Q: The target is a DUF4365 domain-containing protein from Rhizobium leguminosarum: MDVKSSQGTGNAALHYAAWQLSRKGWNVMLTARNSKGSDLFCSNDAETIMFGVQSKGLTKRDPVGLGTNLHNLRSDWWIITIKAKTDAPICYIMTLNEVKELCHHSDPTKSRNGVSSIWLQPAGYDQPQFKEAWHRFETLK

The starting nanobody is: DVQLVESGGGLVQPGGSLRLSCAASESPLSDYYIAWYRQGPGEQRELVAVIMPDDGTAYADSVKGRFTISRDNAKNMVYLLMSNLRPEDTAVYYCNRWRGSPWGQGTQVTVSS

Computed backbone of the complex, before any changes:
């Protein structure tokens, strides 16, 4: 897979999510390149609400790779953007708990090192309650 | 509330470097969003950098590429490494938990030739 192509999809999704959050009234800061954890830091004007966002971008309705250890997943909010390089991306807003609850482990006997991979399949994220559910950030305390 | 204590400020020439420290005695700083702010003469306090519990970091545009926030969990310290300092970086610098520690006394950074 071309690293440049994969980076472009992720960048498109990240900036689209940042634009959507900004337009909806959040102060949005992109996290530093090579930092761990969330891709975005968001806050309200009063600085009484803050949250981090993990952004995942896909060119089409594909599985999201989550690595091999759920404890490495750190950001409390996830935005999965499909059709990220088109005029009409679609975003799914999920909590970390929902990502962990709905993910699947691959068959370890089919992996190169015998370790199960963790995936969030489209059936997990492509649900009405997550689709374009930007209002969910307003329930933060 | 936990009091955070800033240190490491001083007088430095333009282009110089300083490392500020943020310490707490009782709470793991790793559990919180920790931010550095600064307030110049006659100015409002502004956010400079933040480090999240997930170790993500973000910076104000005015300091990107020059300042680095970091955390040492074993020492329960958060740092702000400031490089290539400019006269406009002159300010009192404060660290705070985003969820409302009392403000400390801050640490003065003065950049002057």
């Amino acid at each position: 897979m071309d690293v440049k192509s994969s980076q472009g999809t992720g960048n498109a999704a990240l900036h689209y999510a940042a634009w959507q959050l900004s337009r909806k009234g959040w102060n949005v800061m992109l996290t530093a390149r090579n930092s761990k954890g969330s891709d975005l830091f968001c806050s309200n004007d009063a600085e009484t609400i803050m949250f981090g966002v993990q952004s995942k971008g896909l060119t089409k309705r594909d599985p999201v790779g989550l690595g091999t250890n759920l404890h490495n997943l750190r950001s409390d909010w996830w935005i999965i953007t499909i059709k990220a390089k088109t005029d009409a991306p679609i975003c799914y807003i999920m909590t970390l708990n929902e990502v962990k609850e709905l993910c699947h482990h691959s068959d370890p006997t089919k992996s190169r090192n015998g370790v199960s991979s963790i995936w969030l399949q489209p059936a997990g994220y492509d649900q009405p309650q997550f689709k374009e559910a930007w209002h969910r950030f307003e329930t933060l305390k | 509330d936990v009091q955070l204590v800033e240190s490491g400020g001083g007088l430095v020439q333009p282009g110089g470097s300083l490392r500020l420290s943020c310490a707490a005695s009782e709470s793991p700083l790793s559990d919180y969003y920790i931010a550095w702010y600064r307030q110049g003469p006659g100015e409002q306090r502004e956010l400079v950098a933040v480090i999240m519990p997930d170790d993500g970091t973000a910076y104000a545009d005015s300091v990107k590429g020059r300042f680095t926030i970091s955390r040492d969990n074993a020492k329960n310290m958060v740092y702000l490494l400031m490089s290539n300092l400019r006269p406009e970086d002159t300010a009192v610098y404060y660290c705070n938990r985003w969820r409302g520690s009392p403000w400390g006394q801050g640490t003065q950074v003065t950049v002057s030739s």

A: All structures and binding effects here are predictions from modelled interfaces, not measurements.

Q: Numbering each chain sequentially, which direction does binding move with the binder replacements tyrosine 33 to valine and methionine 52 to tyrosine?

A: Sharply downward, in the prediction. Originally, Tyr33 in CDR1 rests against target Phe41 and Met50 and hydrogen-bonds to the target's Gly52 backbone, while Met52 in CDR2 meets target Ser38 and Phe41. The variant cannot be placed reliably, so lost aromatic packing and crowding are only possible explanations.

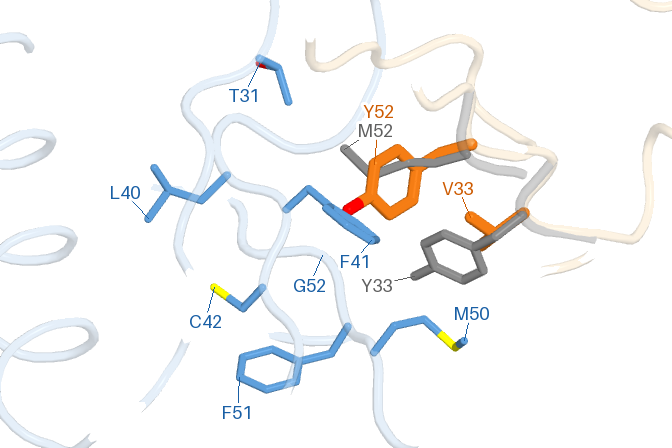
Tyrosine 33 to valine and methionine 52 to tyrosine, overlaid on the earlier pose, with old side chains gray, new ones orange, and target residues including Phe41 and Met50 blue. The close-ups each come from a single predicted structure, whose polar contacts are dashed; the text counts only contacts that most of the models share.

Q: Should tryptophan 98 to phenylalanine with arginine 99 to lysine be considered a downgrade?

A: No, a large predicted upgrade, and the new running best. In CDR3, Trp98 touches target Met50, whereas Phe98 also reaches target Phe41 and Glu47. Arg99 only grazes the target, but Lys99 lies against its Thr48 and Met50, forms a backbone-to-backbone hydrogen bond with its Glu47, and bonds to its Lys141 backbone. The smaller ring may let the loop settle closer, though neither replacement can be credited alone.

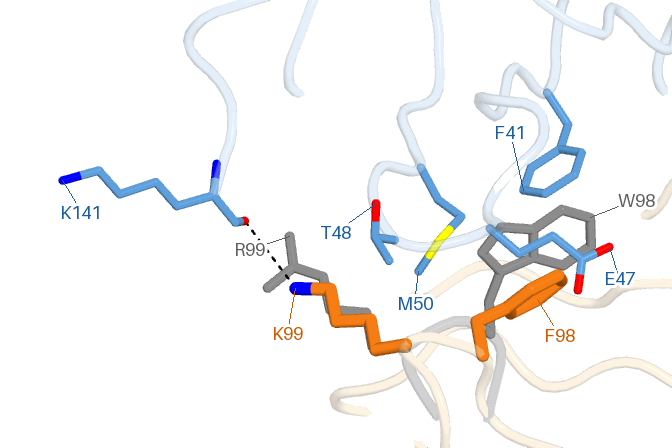
Tryptophan 98 to phenylalanine and arginine 99 to lysine, overlaid on the new pose, near target Phe41, Glu47 and Met50.

Q: Is methionine 52 to valine with aspartate 55 to histidine deleterious?

A: Yes, severely, by prediction. Met52 contacts target Thr31, Ser38 and Phe41, while Asp55 only brushes target Ser35 and Lys36. Valine may be too short to fill that space, but there is no dependable pose to check.

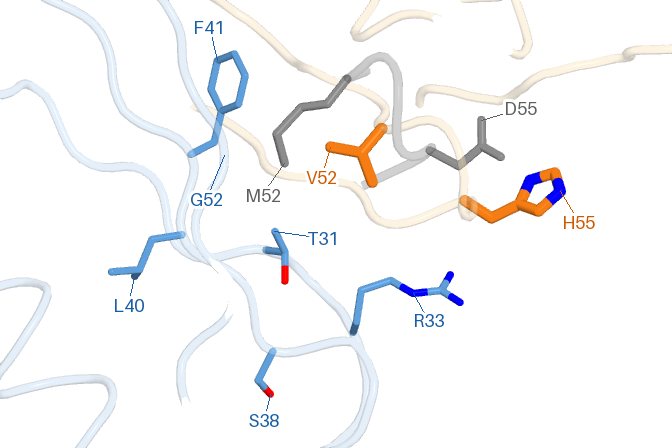
Methionine 52 to valine and aspartate 55 to histidine, near target Thr31, Ser38 and Phe41.

Q: Would tyrosine 33 to phenylalanine with methionine 52 to leucine be worth keeping?

A: Yes, predicted binding improves, making this the running best. Phe33 retains packing against target Phe41, Met50 and Phe51 but lacks the hydroxyl that bonds to target Gly52. Leu52 keeps target Phe41 and releases target Thr31 and Ser38. Both side chains suit a hydrophobic patch, though the contacts alone do not explain the gain.

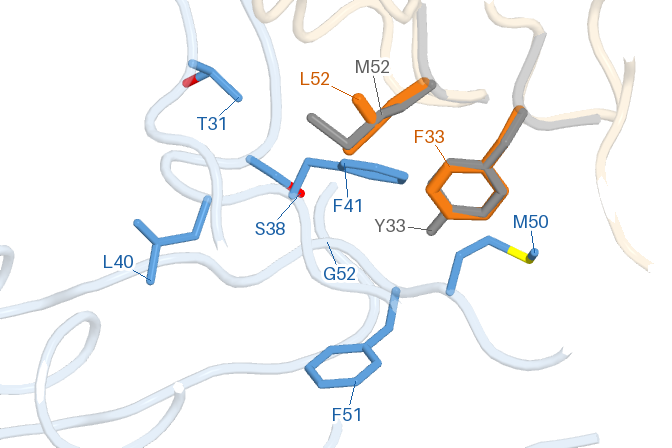
Tyrosine 33 to phenylalanine and methionine 52 to leucine, near target Phe41, Met50 and Phe51.

Q: Do you estimate that valine 50 to leucine with leucine 52 to methionine improves, impairs or maintains binding?

A: It likely impairs it. Both positions still touch target Phe41, and Met52 regains target Ser38, but binder Ala58 leaves target Thr31. The longer side chains may fit together less comfortably.

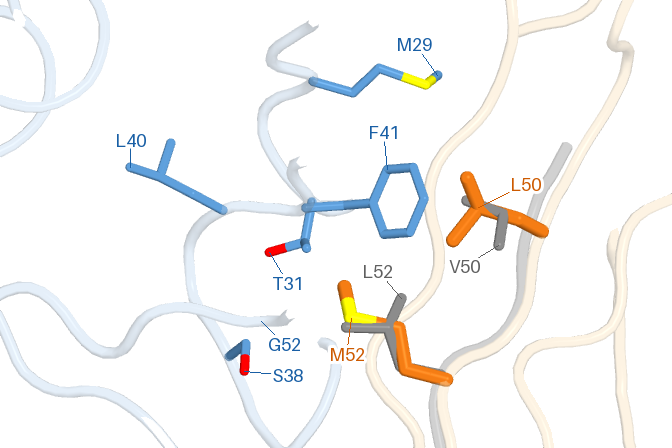
Valine 50 to leucine and leucine 52 to methionine, near target Thr31, Ser38 and Phe41.

Q: What is the expected effect of phenylalanine 33 to isoleucine with threonine 57 to serine?

A: Binding is expected to diminish greatly. Ile33 holds target Phe41 and Met50 but misses Phe51, and binder Lys99 loses its backbone bond to target Glu47 and its contact with target Thr48. Ser57 preserves threonine's backbone bond to target Ala32, so the missing ring seems the likelier cause.

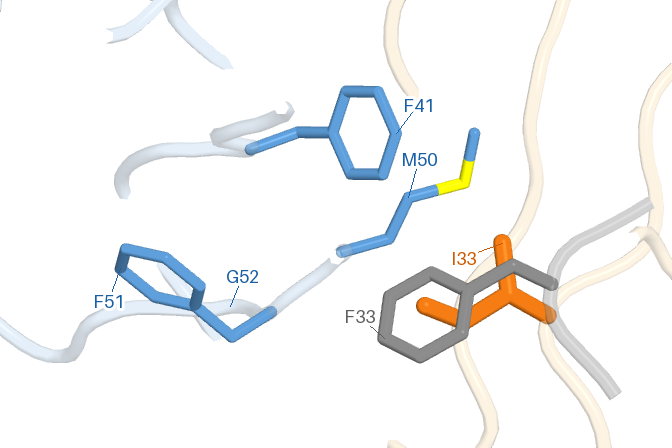
Phenylalanine 33 to isoleucine, beside target Phe41, Met50 and Phe51.

Q: Which way does binding move with leucine 52 to serine and aspartate 54 to serine?

A: Steeply downward, as modelled. Ser52 still touches target Phe41 but offers little hydrophobic surface. Asp54 hydrogen-bonds to the side chain and backbone of target Ser38 and contacts target Gly37 and Arg74; Ser54 keeps only Arg74. Despite new contacts elsewhere, binder Asp55 loses its salt bridge to target Arg74, and binder Gly56 its backbone bond to target Lys36, suggesting that CDR2 loosens.

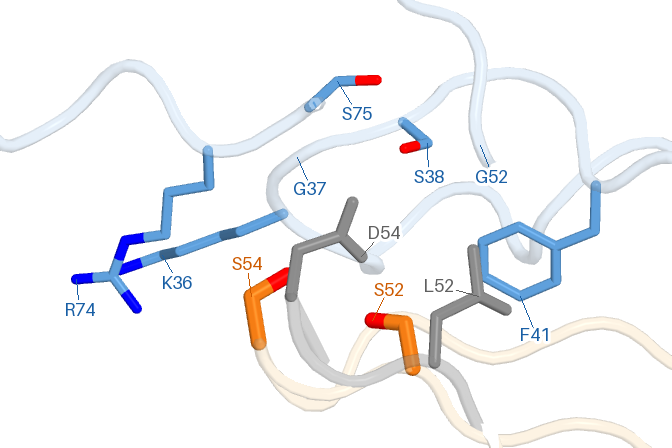
Leucine 52 to serine and aspartate 54 to serine, near target Ser38, Phe41 and Arg74.

Q: Is valine 50 to isoleucine with glycine 100 to arginine a downgrade from the running best?

A: Yes, a predicted downgrade. Ile50 touches target Phe41 as valine does. Unlike glycine, Arg100 bonds to the target's Thr48 backbone and meets its Met50, and binder Lys99 gains a salt bridge to target Glu47. However, binder Tyr37 lets go of that glutamate and binder Ala58 leaves target Thr31. The new contacts apparently do not repay the rearrangement.

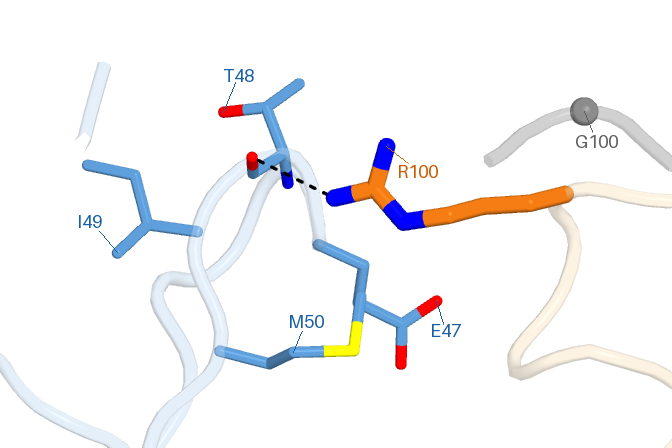
Glycine 100 to arginine, overlaid on the new pose, near target Thr48 and Met50.

Q: Is phenylalanine 33 to tyrosine with threonine 57 to lysine harmful to binding?

A: No, it is predicted to be about neutral, and the running best stands. Tyr33 keeps the ring's packing and restores the bond to target Gly52. Lys57 retains the backbone bond to target Ala32 and reaches target Ser35, while binder Asp55 loses its salt bridge to target Arg74. These changes may cancel out.

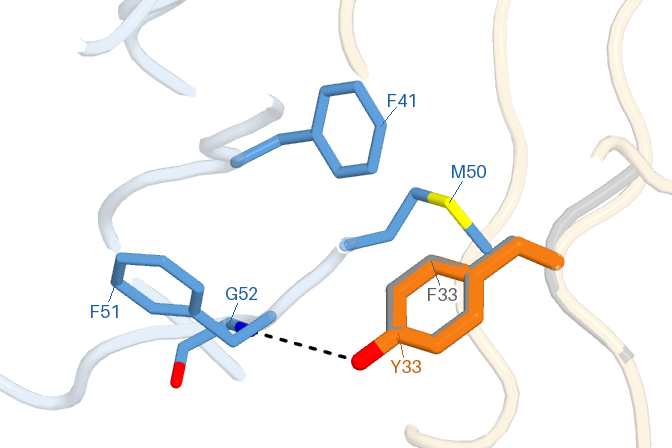
Phenylalanine 33 to tyrosine, beside target Phe41, Phe51 and Gly52.

Q: If glycine 56 to aspartate and phenylalanine 98 to arginine were adopted, would they be worth keeping?

A: No, computed binding declines sharply, and no trustworthy pose emerges. Gly56 bonds to the backbone of target Lys36, where a side chain might not fit. Arg98 would put a charge where phenylalanine meets the target's hydrophobic Phe41 and Met50, perhaps a poor trade even with target Glu47 nearby.

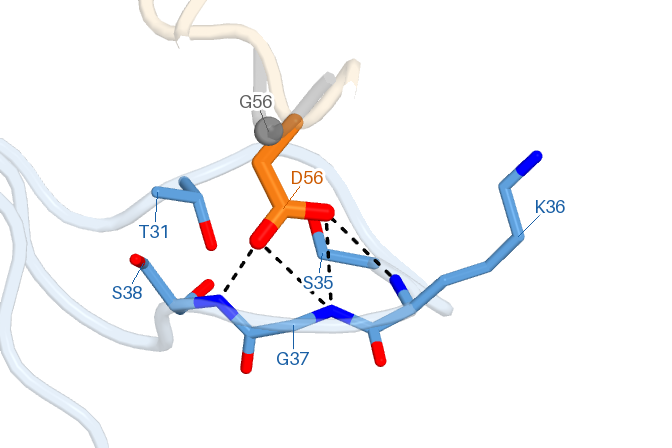
Glycine 56 to aspartate, near target Ser35, Lys36 and Gly37.

Q: What is your estimate for threonine 57 to serine with phenylalanine 98 to asparagine?

A: It likely impairs binding. Ser57 maintains the bond to target Ala32, but small, polar Asn98 keeps only target Met50, giving up Phe41 and Glu47. Binder Lys99 also loses its hold on target Glu47 and Met50, suggesting that the ring helps position its neighbour.

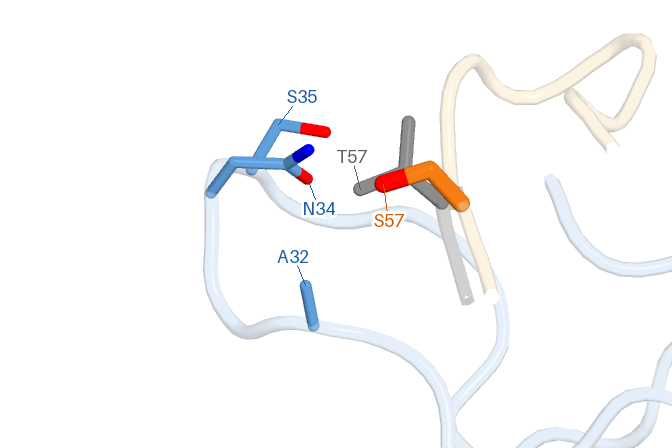
Threonine 57 to serine, near target Ala32, Asn34 and Ser35.

Q: Briefly, what should I expect from aspartate 54 to serine with threonine 57 to histidine?

A: Expect much weaker binding. Ser54 preserves the hydrogen bonds to target Ser38, and His57 the bond to target Ala32, yet the pose shifts. Binder Leu47 leaves target Met29, and binder Gly56 and Lys99 lose their backbone bonds to the target. The cost seems spread across the interface.

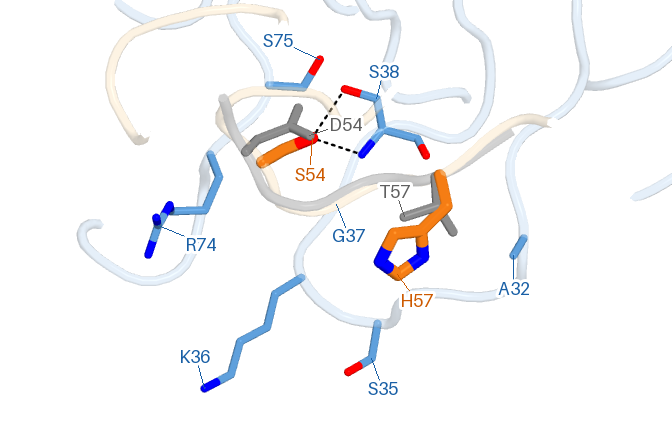
Aspartate 54 to serine and threonine 57 to histidine, near target Ala32, Ser38 and Arg74.

Q: Where does binding go with leucine 52 to isoleucine and phenylalanine 98 to serine?

A: Far downward, by prediction. Leu52 and Phe98 both lean on target Phe41. Serine removes a ring and isoleucine branches closer to the backbone, so either could spoil that packing, but the variant's placement is too uncertain to tell.

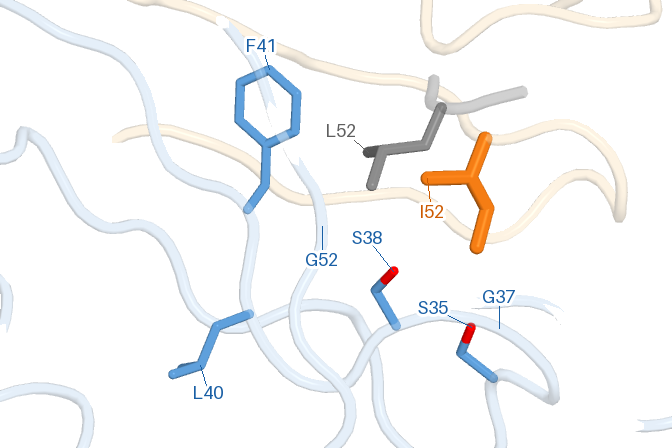
Leucine 52 to isoleucine, near target Ser38, Leu40 and Phe41.

Q: Does phenylalanine 33 to isoleucine with phenylalanine 98 to isoleucine count as a downgrade?

A: Yes, a large computed one. Ile33 loses target Phe51, Ile98 loses target Phe41 and Glu47, and binder Lys99 comes off target Met50. Hydrophobicity alone appears insufficient without the reach and flat faces of the rings.

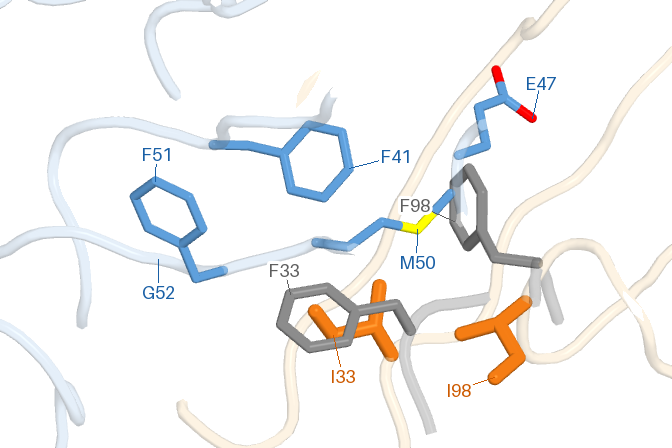
Phenylalanines 33 and 98 to isoleucine, near target Phe41, Glu47, Met50 and Phe51.

Q: Is phenylalanine 33 to leucine with aspartate 55 to serine deleterious?

A: Yes, strongly so in the prediction. The replacements remove the ring against target Phe41, Met50 and Phe51 and the charge paired with target Arg74. Both losses could matter, though no reliable pose shows how.

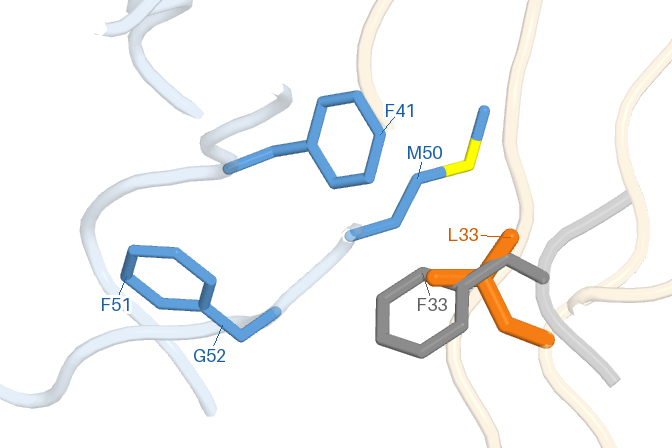
Phenylalanine 33 to leucine, beside target Phe41, Met50 and Phe51.

Q: Would leucine 52 to glutamate with glycine 56 to tryptophan be worth adopting?

A: No, predicted binding falls steeply. Glutamate would bring a charge to leucine's place against target Phe41, and tryptophan would add bulk where glycine bonds to target Lys36. With the pose unresolved, both explanations remain inferences.

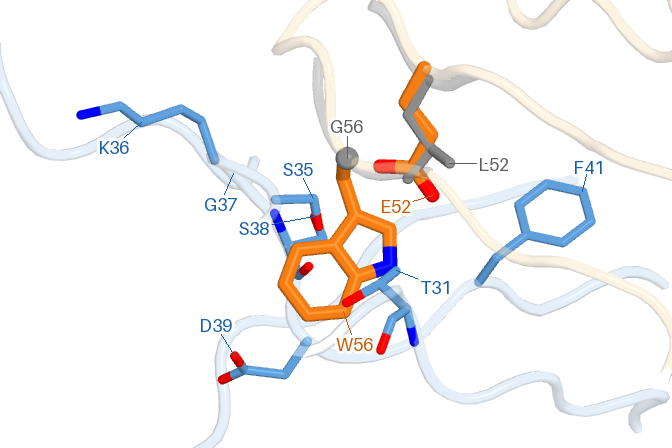
Leucine 52 to glutamate and glycine 56 to tryptophan, overlaid on the earlier pose, near target Lys36 and Phe41.

Q: Which design is best overall?

A: The one carrying tyrosine 33 to phenylalanine, methionine 52 to leucine, tryptophan 98 to phenylalanine and arginine 99 to lysine. Its interface is confidently modelled, and it is predicted to bind far better than the start: DVQLVESGGGLVQPGGSLRLSCAASESPLSDYFIAWYRQGPGEQRELVAVILPDDGTAYADSVKGRFTISRDNAKNMVYLLMSNLRPEDTAVYYCNRFKGSPWGQGTQVTVSS

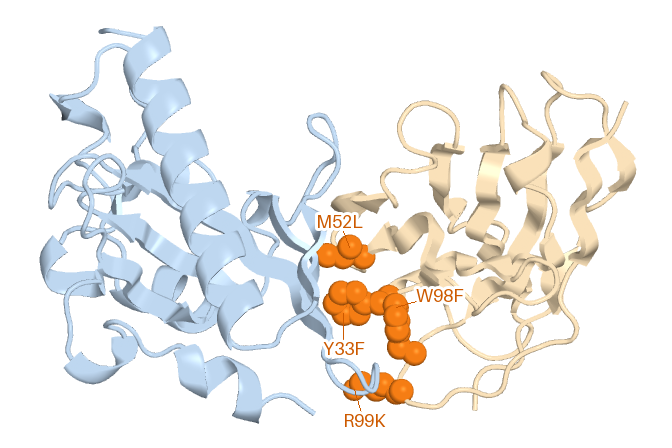
The final complex, with the target pale blue, the binder pale orange and the replaced side chains as orange spheres.

Q: What does this target want from a binder?

A: The predictions favor hydrophobic cover around target Phe41 and Met50: phenylalanine at binder position 98, phenylalanine or perhaps tyrosine at 33, valine at 50 and leucine at 52. Around that core, they favor binder Asp54 bonding to target Ser38 and binder Asp55 pairing with target Arg74. Binder Gly56, Thr57 and Lys99 supply backbone bonds to target Lys36, Ala32 and Glu47 respectively, and the bond from 57 survives different side chains.

They disfavor variants that remove the rings at 33 or 98, enlarge 50 or 56, make 52 small, polar or branched near the backbone, or drop the aspartates. Because the replacements come in pairs, each single-position preference is an inference.